# Shaping a minibinder for a single-stranded DNA-binding protein

The target is the single-stranded DNA-binding protein of Mycoplasma tauri. Its site centres on β-strands that carry both hydrophobic and polar side chains.

Target sequence: MNKVLLVGWIASDIKLDKTKSNVKYARCSIALRKPGLNDYVDYISLVAWDKIAEYMQKNIKKGSLVSLEGALSTNQYKIDEKIVKQTNVVVKSINLLINNRSNDNPSVNDKNEFDLEQDIILIED

Starting binder, 67 residues: SPPRRGMILLPVRGRRMRVDIVVQDGRATVTIRWRGRVYVYIYRTTDDDSAVFRVVTRALKRVLRLN

In silico complex, binder last:
């Protein structure tokens, strides 16, 4: 099993590019805050292919909050005659949670703050 | 079977959002604390991590739409 589940902030620009085989891809990073270490942030490299790459470039920006599912992938590259190994998360699905907006005025109506919604939703695998 | 527990801490607009997850007996209880408010959502789910994650994602979307 190779599964990664992340919620975090997109920390770099999303650039869409193509391989020699004309396959579209996008690279960026995601920022994750470590529990208990308030000043430490993990930056994880992301790769997306084809339709996911296009969706991300079109709809997701640096500073967006996302929820994603992916898998770890290790790639080898030759740079200046050296073998460099790089581990990325390949994005399998991604949900935009905040479209780079954090300025919303909070509602302070206490009567509405504790309006509990109780939904029973069947989740299909 | 014993409950599974999870916690997510999200810095959202300079304010910390705390997400607590308890999964037991085919149900996920997602409690979101943010801006002095508490939101509680109960979903039916399998015990699979991907299924639970999708439920948590849905709860996050609902809270963020309200705010």
């Amino acid at each position: 099993m190779n599964k990664v589940l992340l919620v975090g902030w997109i920390a770099s620009d999303i650039k869409l590019d193509k391989t020699k085989s004309n396959v579209k891809y996008a690279r960026c990073s995601i920022a994750l805050r470590k529990p208990g270490l308030n000043d430490y942030v993990d930056y994880i490299s992301l790769v997306a292919w084809d339709k996911i790459a296009e969706y991300m470039q079109k709809n997701i920006k640096k500073g967006s909050l996302v929820s994603l599912e992916g898998a770890l992938s290790t790639n080898q590259y030759k740079i200046d005659e050296k073998i460099v190994k790089q581990t990325n998360v390949v994005v399998k699905s991604i949900n935009l949670l905040i479209n780079n907006r954090s300025n919303d005025n909070p509602s302070v109506n206490d009567k509405n703050e504790f309006d509990l919604e109780q939904d029973i939703i069947l989740i299909e695998d | 079977s014993p409950p599974r527990r999870g916690m997510i801490l999200l810095p959202v607009r300079g304010r910390r959002m705390r997400v607590d997850i308890v999964v037991q007996d085919g149900r996920a209880t997602v409690t979101i604390r943010w801006r002095g408010r508490v939101y509680v959502y109960i979903y039916r789910t399998t015990d699979d991590d991907s299924a639970v994650f999708r439920v948590v994602t849905r709860a996050l979307k609902r809270v963020l739409r309200l705010n």

At the start, the binder's helix lies across target L5 to V7, S67 to E69, N95, L97 and I98, while its first strand meets target V7, W9 and R33. The structures are computed rather than measured, as is each verdict on binding. Every variant makes substitutions in the parent sequence, meaning the best binder so far.

## I42R, R44F and R54K

What do I42R, R44F and R54K do together? Predicted binding stays about level, and the parent sequence is kept. In the helix, R54's salt bridge to target E69 dwindles to a faint lysine contact. In the fourth strand, R42 grazes target I123 and D125, while position 44 remains unengaged. The binder shifts and gains hydrogen bonds that may compensate, from its V38 backbone to target I121 and from its S50 to target E69.

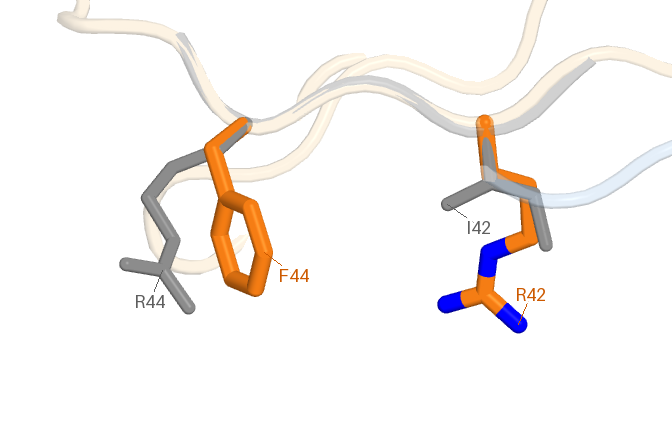
I42R and R44F, with the old binder overlaid on the new pose, old side chains gray and new ones orange; target residues, otherwise blue, are too distant to appear. Each close-up shows one of several predicted models, with close polar atoms joined by dashes; a bond that most other predictions lack is treated as absent in the text.

## R13M, L64E and N67G

How does the binder take R13M, L64E and N67G? The predicted loss is large, with no reliable placement on the target. Binder L64 rests against target L97 and I98 in the parent sequence, a hydrophobic patch likely to disfavor glutamate. Loop residues R13 and N67 make little or no contact, but their substitutions could also contribute.

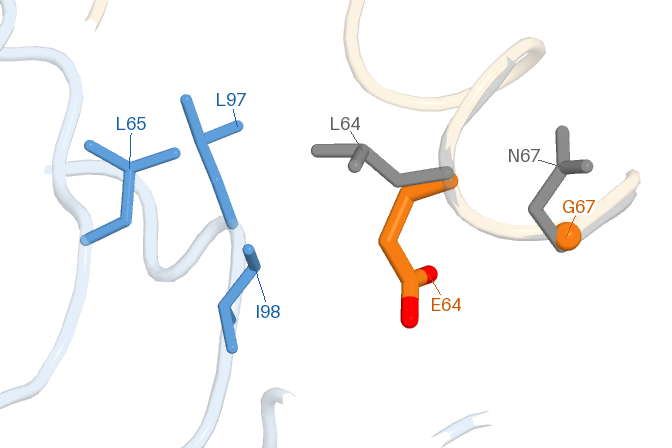
L64E and N67G, overlaid on the earlier pose, with target L65, L97 and I98.

## R37K, D49I and T57M

What follows from R37K, D49I and T57M? The set is predicted to diminish binding. Binder K37 brushes target E117 and D119, and I49 leans more firmly on target L5. In the helix, M57 reaches target V7 and S67 but gives up threonine's hydrogen bond to S67 and its contact with N95. The binder shifts, loosening the packing of its F53 and K61, perhaps because methionine is too long here.

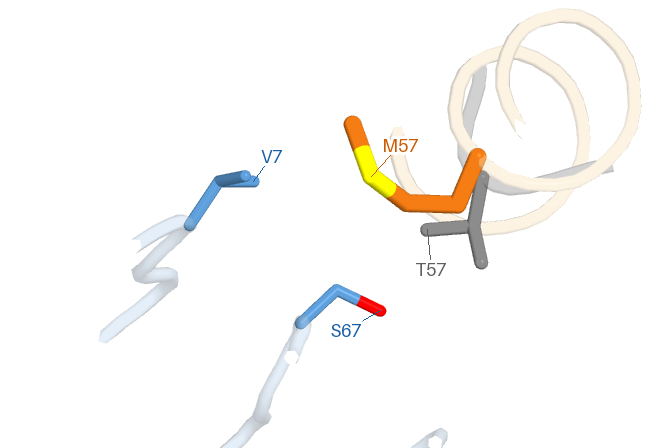
T57M with target V7 and S67, the old binder overlaid on the new pose.

## V30I

Does V30I make a difference? Predicted binding is essentially unchanged. Neither side chain at this third-strand position holds a target contact. A shift brings binder M7 against target P35, but the substitution is not carried forward.

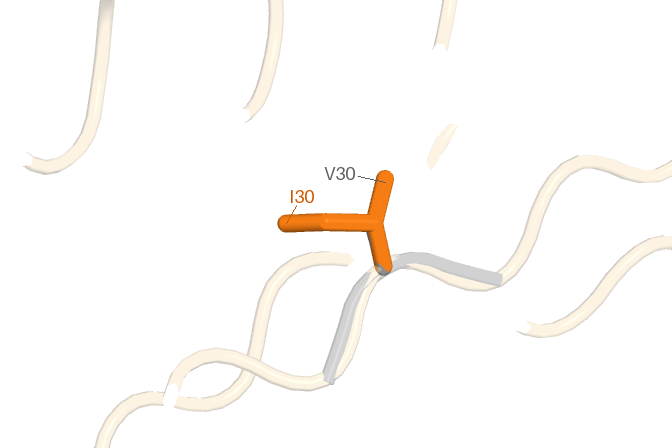
V30I, the old binder overlaid on the new pose, with no target residue near enough to draw.

## R15F, R16L and W34Y

What happens with R15F, R16L and W34Y? They bring a predicted gain, and all three enter the parent sequence. In the second strand, F15 meets target E113, where arginine had no lasting partner. Binder L16 drops a faint contact with target N38, and position 34 stays unengaged. The binder settles with M7 against target P35 and with I8 and L60 against target V7. This added hydrophobic packing may explain the gain, though no single substitution can be credited.

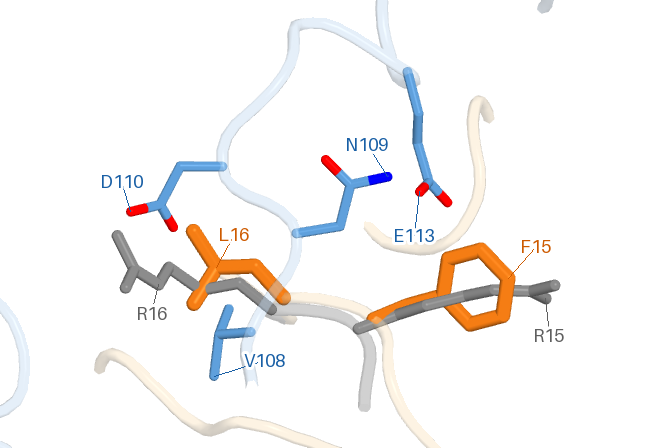
R16L and R15F with target V108, N109, D110 and E113, the old binder overlaid on the new pose.

## G14L, V38Y and Y41L

How do G14L, V38Y and Y41L fare? The result is a predicted loss. In the fourth strand, Y38 keeps target Q118 but loses valine's backbone hydrogen bond to D119, while L41 still meets target I123. Loop position 14 no longer grazes target S107. Binder M7 and I8 also leave target P35 and V7, so the cost may be spread across the interface.

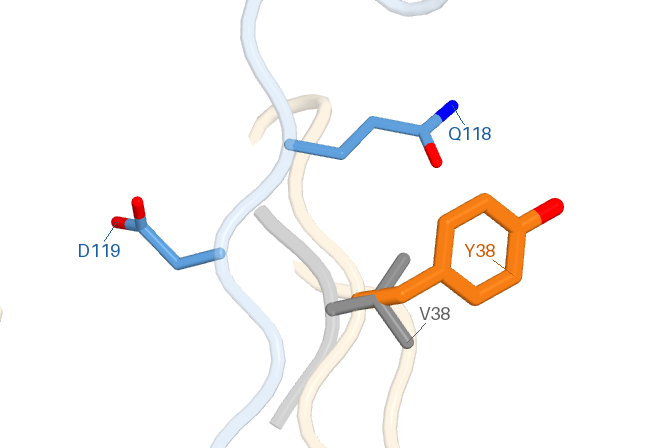
V38Y with target Q118 and D119.

## F15Y

What does the added hydroxyl of F15Y do? It makes little difference to predicted binding, so F15 stays. Either ring lies against target E113, suggesting that the hydroxyl adds little there.

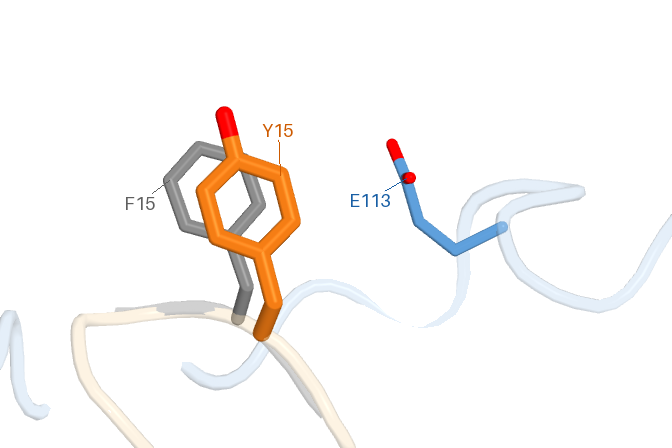
F15Y with target E113.

## G36R

How does a binder loop respond to G36R? Predicted binding holds steady, and glycine is retained. Arginine loses glycine's backbone hydrogen bonds to target E117 and Q118 and finds no stable replacement, so those bonds appear dispensable.

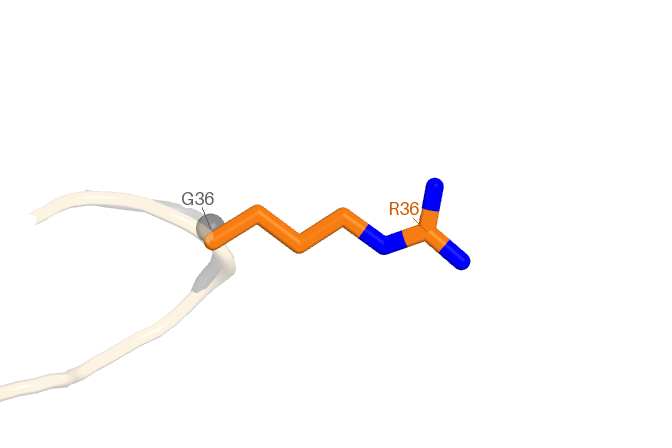
G36R, the old binder overlaid on the new pose, with no target residue within drawing range.

## R33L, S50V and F53Y

What comes of R33L, S50V and F53Y? They are predicted to diminish binding sharply, leaving no dependable pose. In the parent helix, S50 hydrogen-bonds to target K3, and F53 nestles among target L5, L6, V7, S67, L68 and E69. Valine cannot make serine's side-chain bond, and tyrosine may force a hydroxyl into a snug site. Binder R33 has no lasting contact, though an indirect effect remains possible.

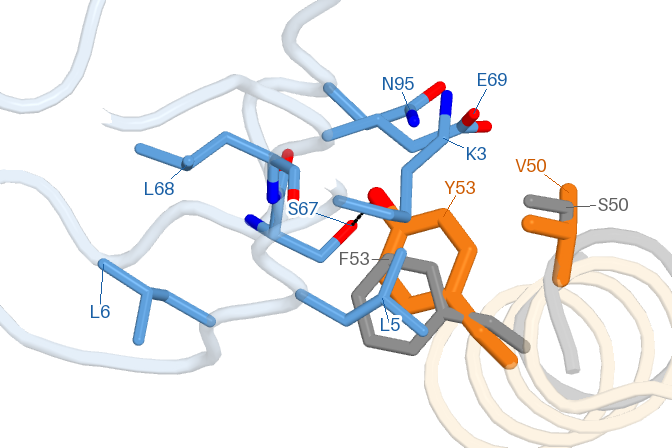
F53Y and S50V with target K3, L5, L6, S67, L68, E69 and N95.

## R37E, Y39F and D49S

Where do R37E, Y39F and D49S lead? They produce a predicted loss. Binder position 37 gives up a salt bridge to target D119 and a backbone bond to E117, plausibly because these acidic residues repel glutamate. Binder position 39 loses target I121, while position 49 still skims target L5. The pose shifts, also parting binder M7 from target P35, and binder I8 and L60 from target V7.

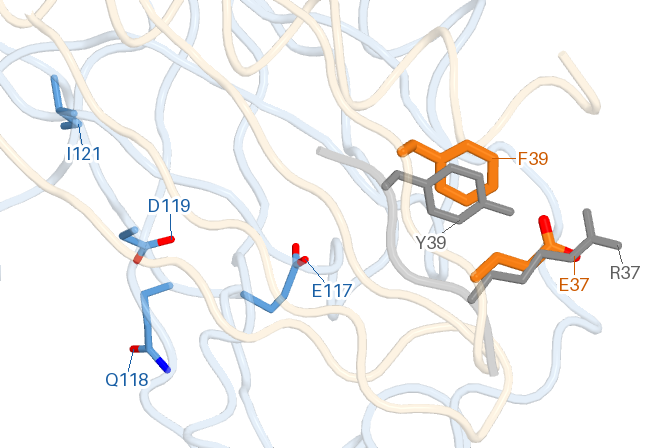
R37E and Y39F with target E117, Q118, D119 and I121.

## L16D

What is the effect of L16D? It is predicted to diminish binding. Neither residue steadily contacts the target, so the cause seems indirect, perhaps aspartate's poor fit in a β-strand. In the shifted pose, binder L10 gains target L65, and binder F15 gains target W9 and I98. However, binder M7 leaves target P35, and binder P11 loses its backbone bond to target W9.

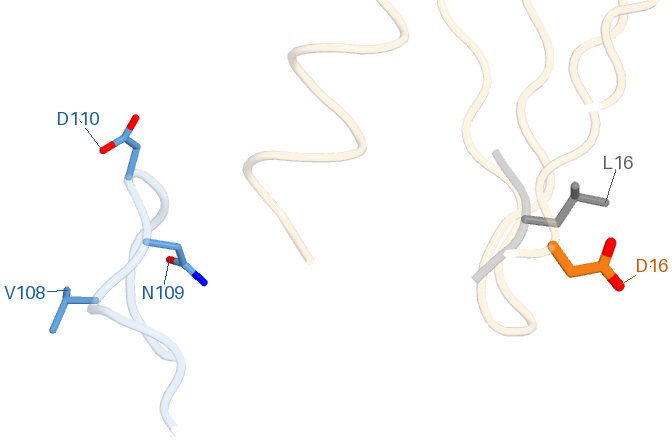
L16D with target V108, N109 and D110.

## P11L, Y43E and F53V

How do P11L, Y43E and F53V affect the complex? A large predicted loss follows, and the binder cannot be placed with confidence. Valine probably underfills the space that F53 occupies on the target's strands. Yet binder P11 also engages target W9 and R33, and binder Y43 grazes target D125, which could repel glutamate. The effects cannot be separated.

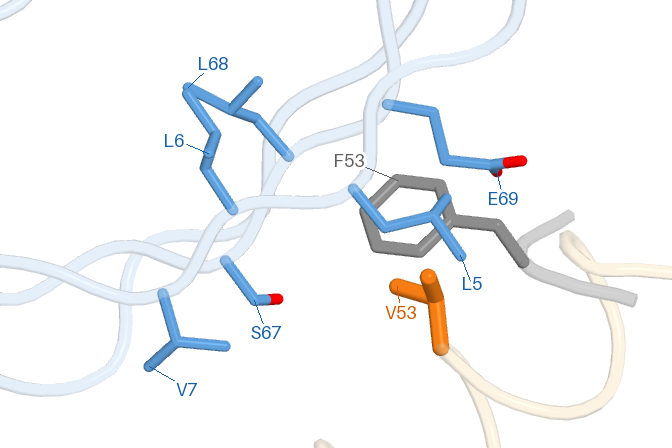
F53V with target L5, L6, V7, S67, L68 and E69.

## F53M

What does F53M do alone? It gives a predicted loss. Methionine retains target L5 and E69 but misses L6, V7, S67 and L68. Along the binder helix, R54 loses its salt bridge to target E69, T57 its packing against target S67, and K61 its hydrogen bond to target N95. New contacts from binder D49 to target K3 and L5 do not make up for this. The flat, rigid ring appears to seat the whole helix.

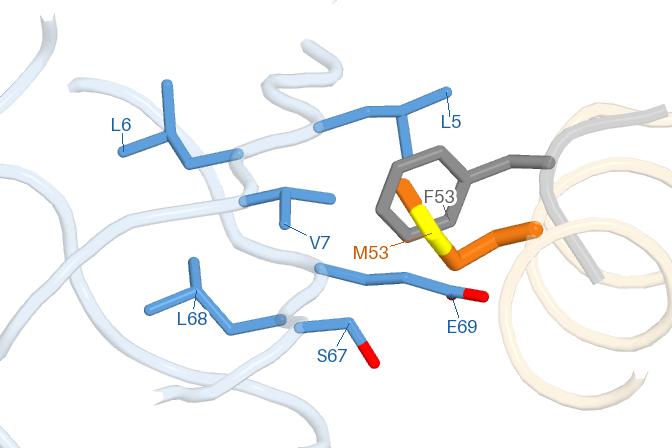
F53M with target L5, L6, V7, S67, L68 and E69.

## V38P

How does the fourth strand take V38P? Predicted binding is about the same, and valine stays. Binder V38 lies against target Q118 and forms a backbone bond to D119, whereas proline, which lacks an amide hydrogen, only brushes them. That bond therefore seems unlikely to explain the earlier predicted loss involving V38Y.

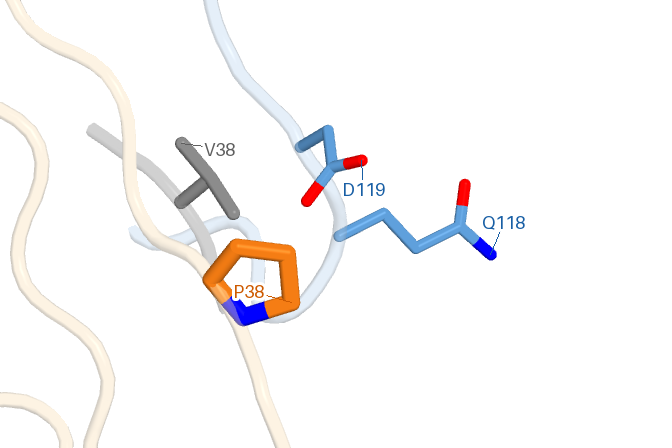
V38P with target Q118 and D119.

## P11E

What does P11E bring to the first strand? It is predicted to boost binding and joins the parent sequence. Glutamate keeps the backbone bond to target W9 but loses proline's packing against target R33, and binder K61 loses its packing against target N95. These contacts do not explain the gain, although attraction to the target's positively charged R33 is plausible.

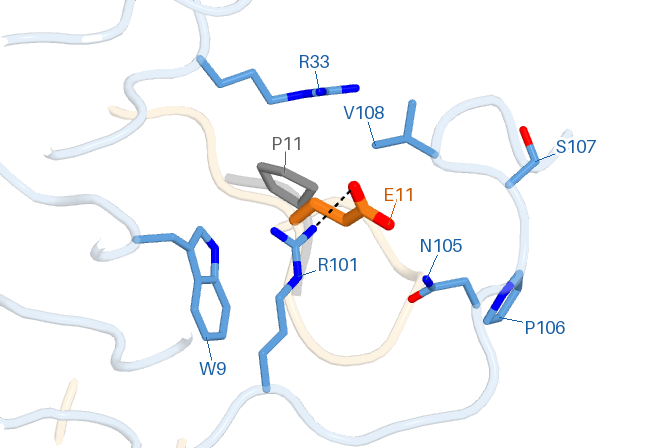
P11E with target W9, R33, R101, N105, P106, S107 and V108.

## V55L

What results from V55L in the helix? There is a predicted gain, and L55 is carried forward. Valine has no lasting target contact, and leucine only just reaches target D125. So faint a contact explains little; leucine's greater preference for helices may matter more.

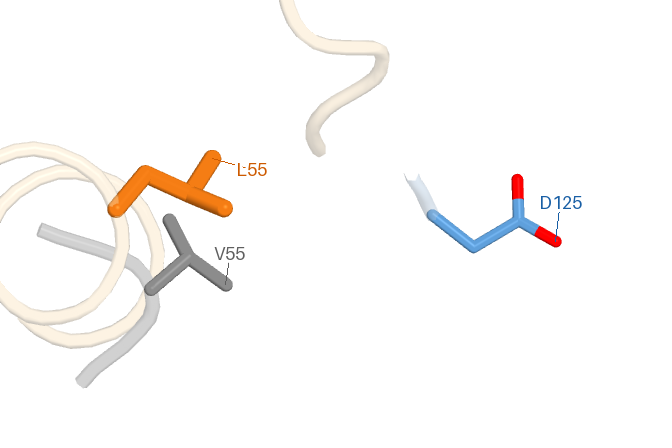
V55L with target D125.

## L10Y, F53M and R58E

How do L10Y, F53M and R58E combine? They are predicted to diminish binding greatly, with no trustworthy pose. The drop exceeds that of F53M alone in an earlier parent sequence, suggesting additional costs. Tyrosine may crowd target V7, where binder L10 sits, and E58 may repel target D125, which arginine grazes.

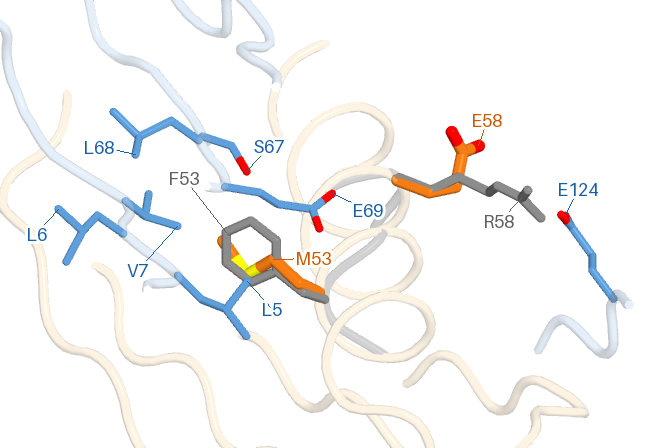
F53M and R58E, overlaid on the earlier pose, with target L5, L6, V7, S67, L68, E69 and E124.

## R13Q, R44G and F53E

What about R13Q, R44G and F53E? The predicted loss is large, and the binder's placement becomes uncertain. Binder R13 now lies against target D104 and P106, forming a salt bridge to D104 that glutamine cannot make. Binder R44 only skims target E124 and D125, but glycine could loosen its strand. F53E replaces the helix's ring with a charge near target L5, V7 and E69, probably a poor match for hydrophobic and acidic neighbors alike.

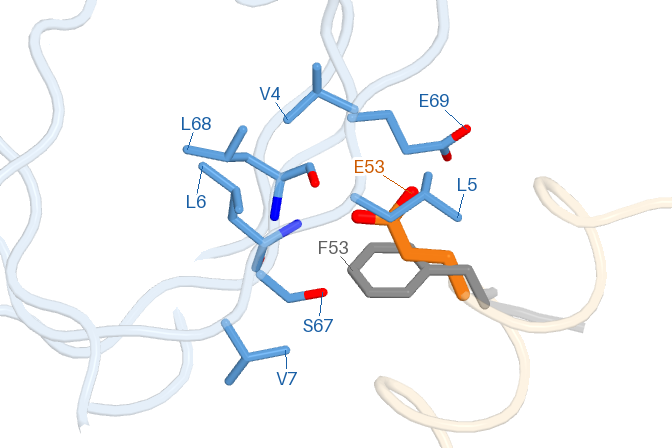
F53E, overlaid on the earlier pose, with target V4, L5, L6, V7, S67, L68 and E69.

## The resulting binder

The best design carries P11E, R15F, R16L, W34Y and V55L. It shows a large predicted gain over the start and a confidently modelled interface, in which binder E11 does form a salt bridge with target R33.

Final sequence: SPPRRGMILLEVRGFLMRVDIVVQDGRATVTIRYRGRVYVYIYRTTDDDSAVFRLVTRALKRVLRLN

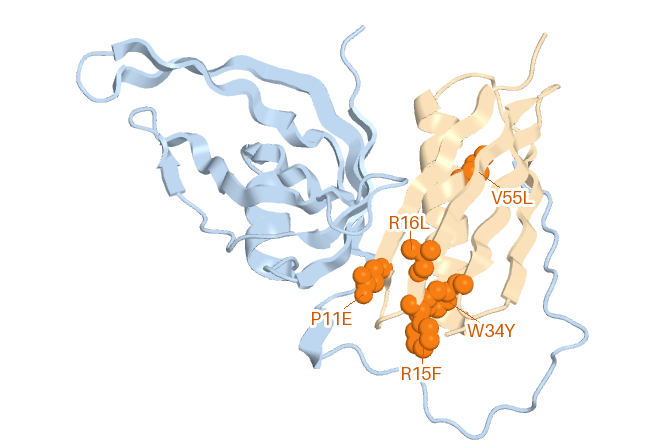
The whole final complex, with the target pale blue, the binder pale orange and side chains that differ from the start as orange spheres.

## What this target wants from a binder

The predictions favor a helix anchored by phenylalanine at binder position 53, covering target L5 to V7 and S67 to E69. Polar binder residues surround it: S50 bonds to target K3 and E69, R54 to target E69, T57 to target S67, and K61 to target N95. Binder leucines 60 and 64 cover the target's hydrophobic V7, L97 and I98.

Beside the helix, the favored binder has hydrophobic residues at positions 7 to 10 against target V7, R33 and P35, glutamate at 11 by target W9 and R33, and arginine at 13 by target D104. Its V40 and I42 pair through the backbone with target I121 and I123. Leucine is preferred to valine at binder position 55, and either phenylalanine or tyrosine serves at 15.

The predictions argue against replacing binder F53 or placing aspartate at position 16. Less directly, because the evidence comes from combined substitutions, they disfavor methionine at binder position 57, a charge at 64, and glutamate at 37, 43 or 58, near the target's acidic tail.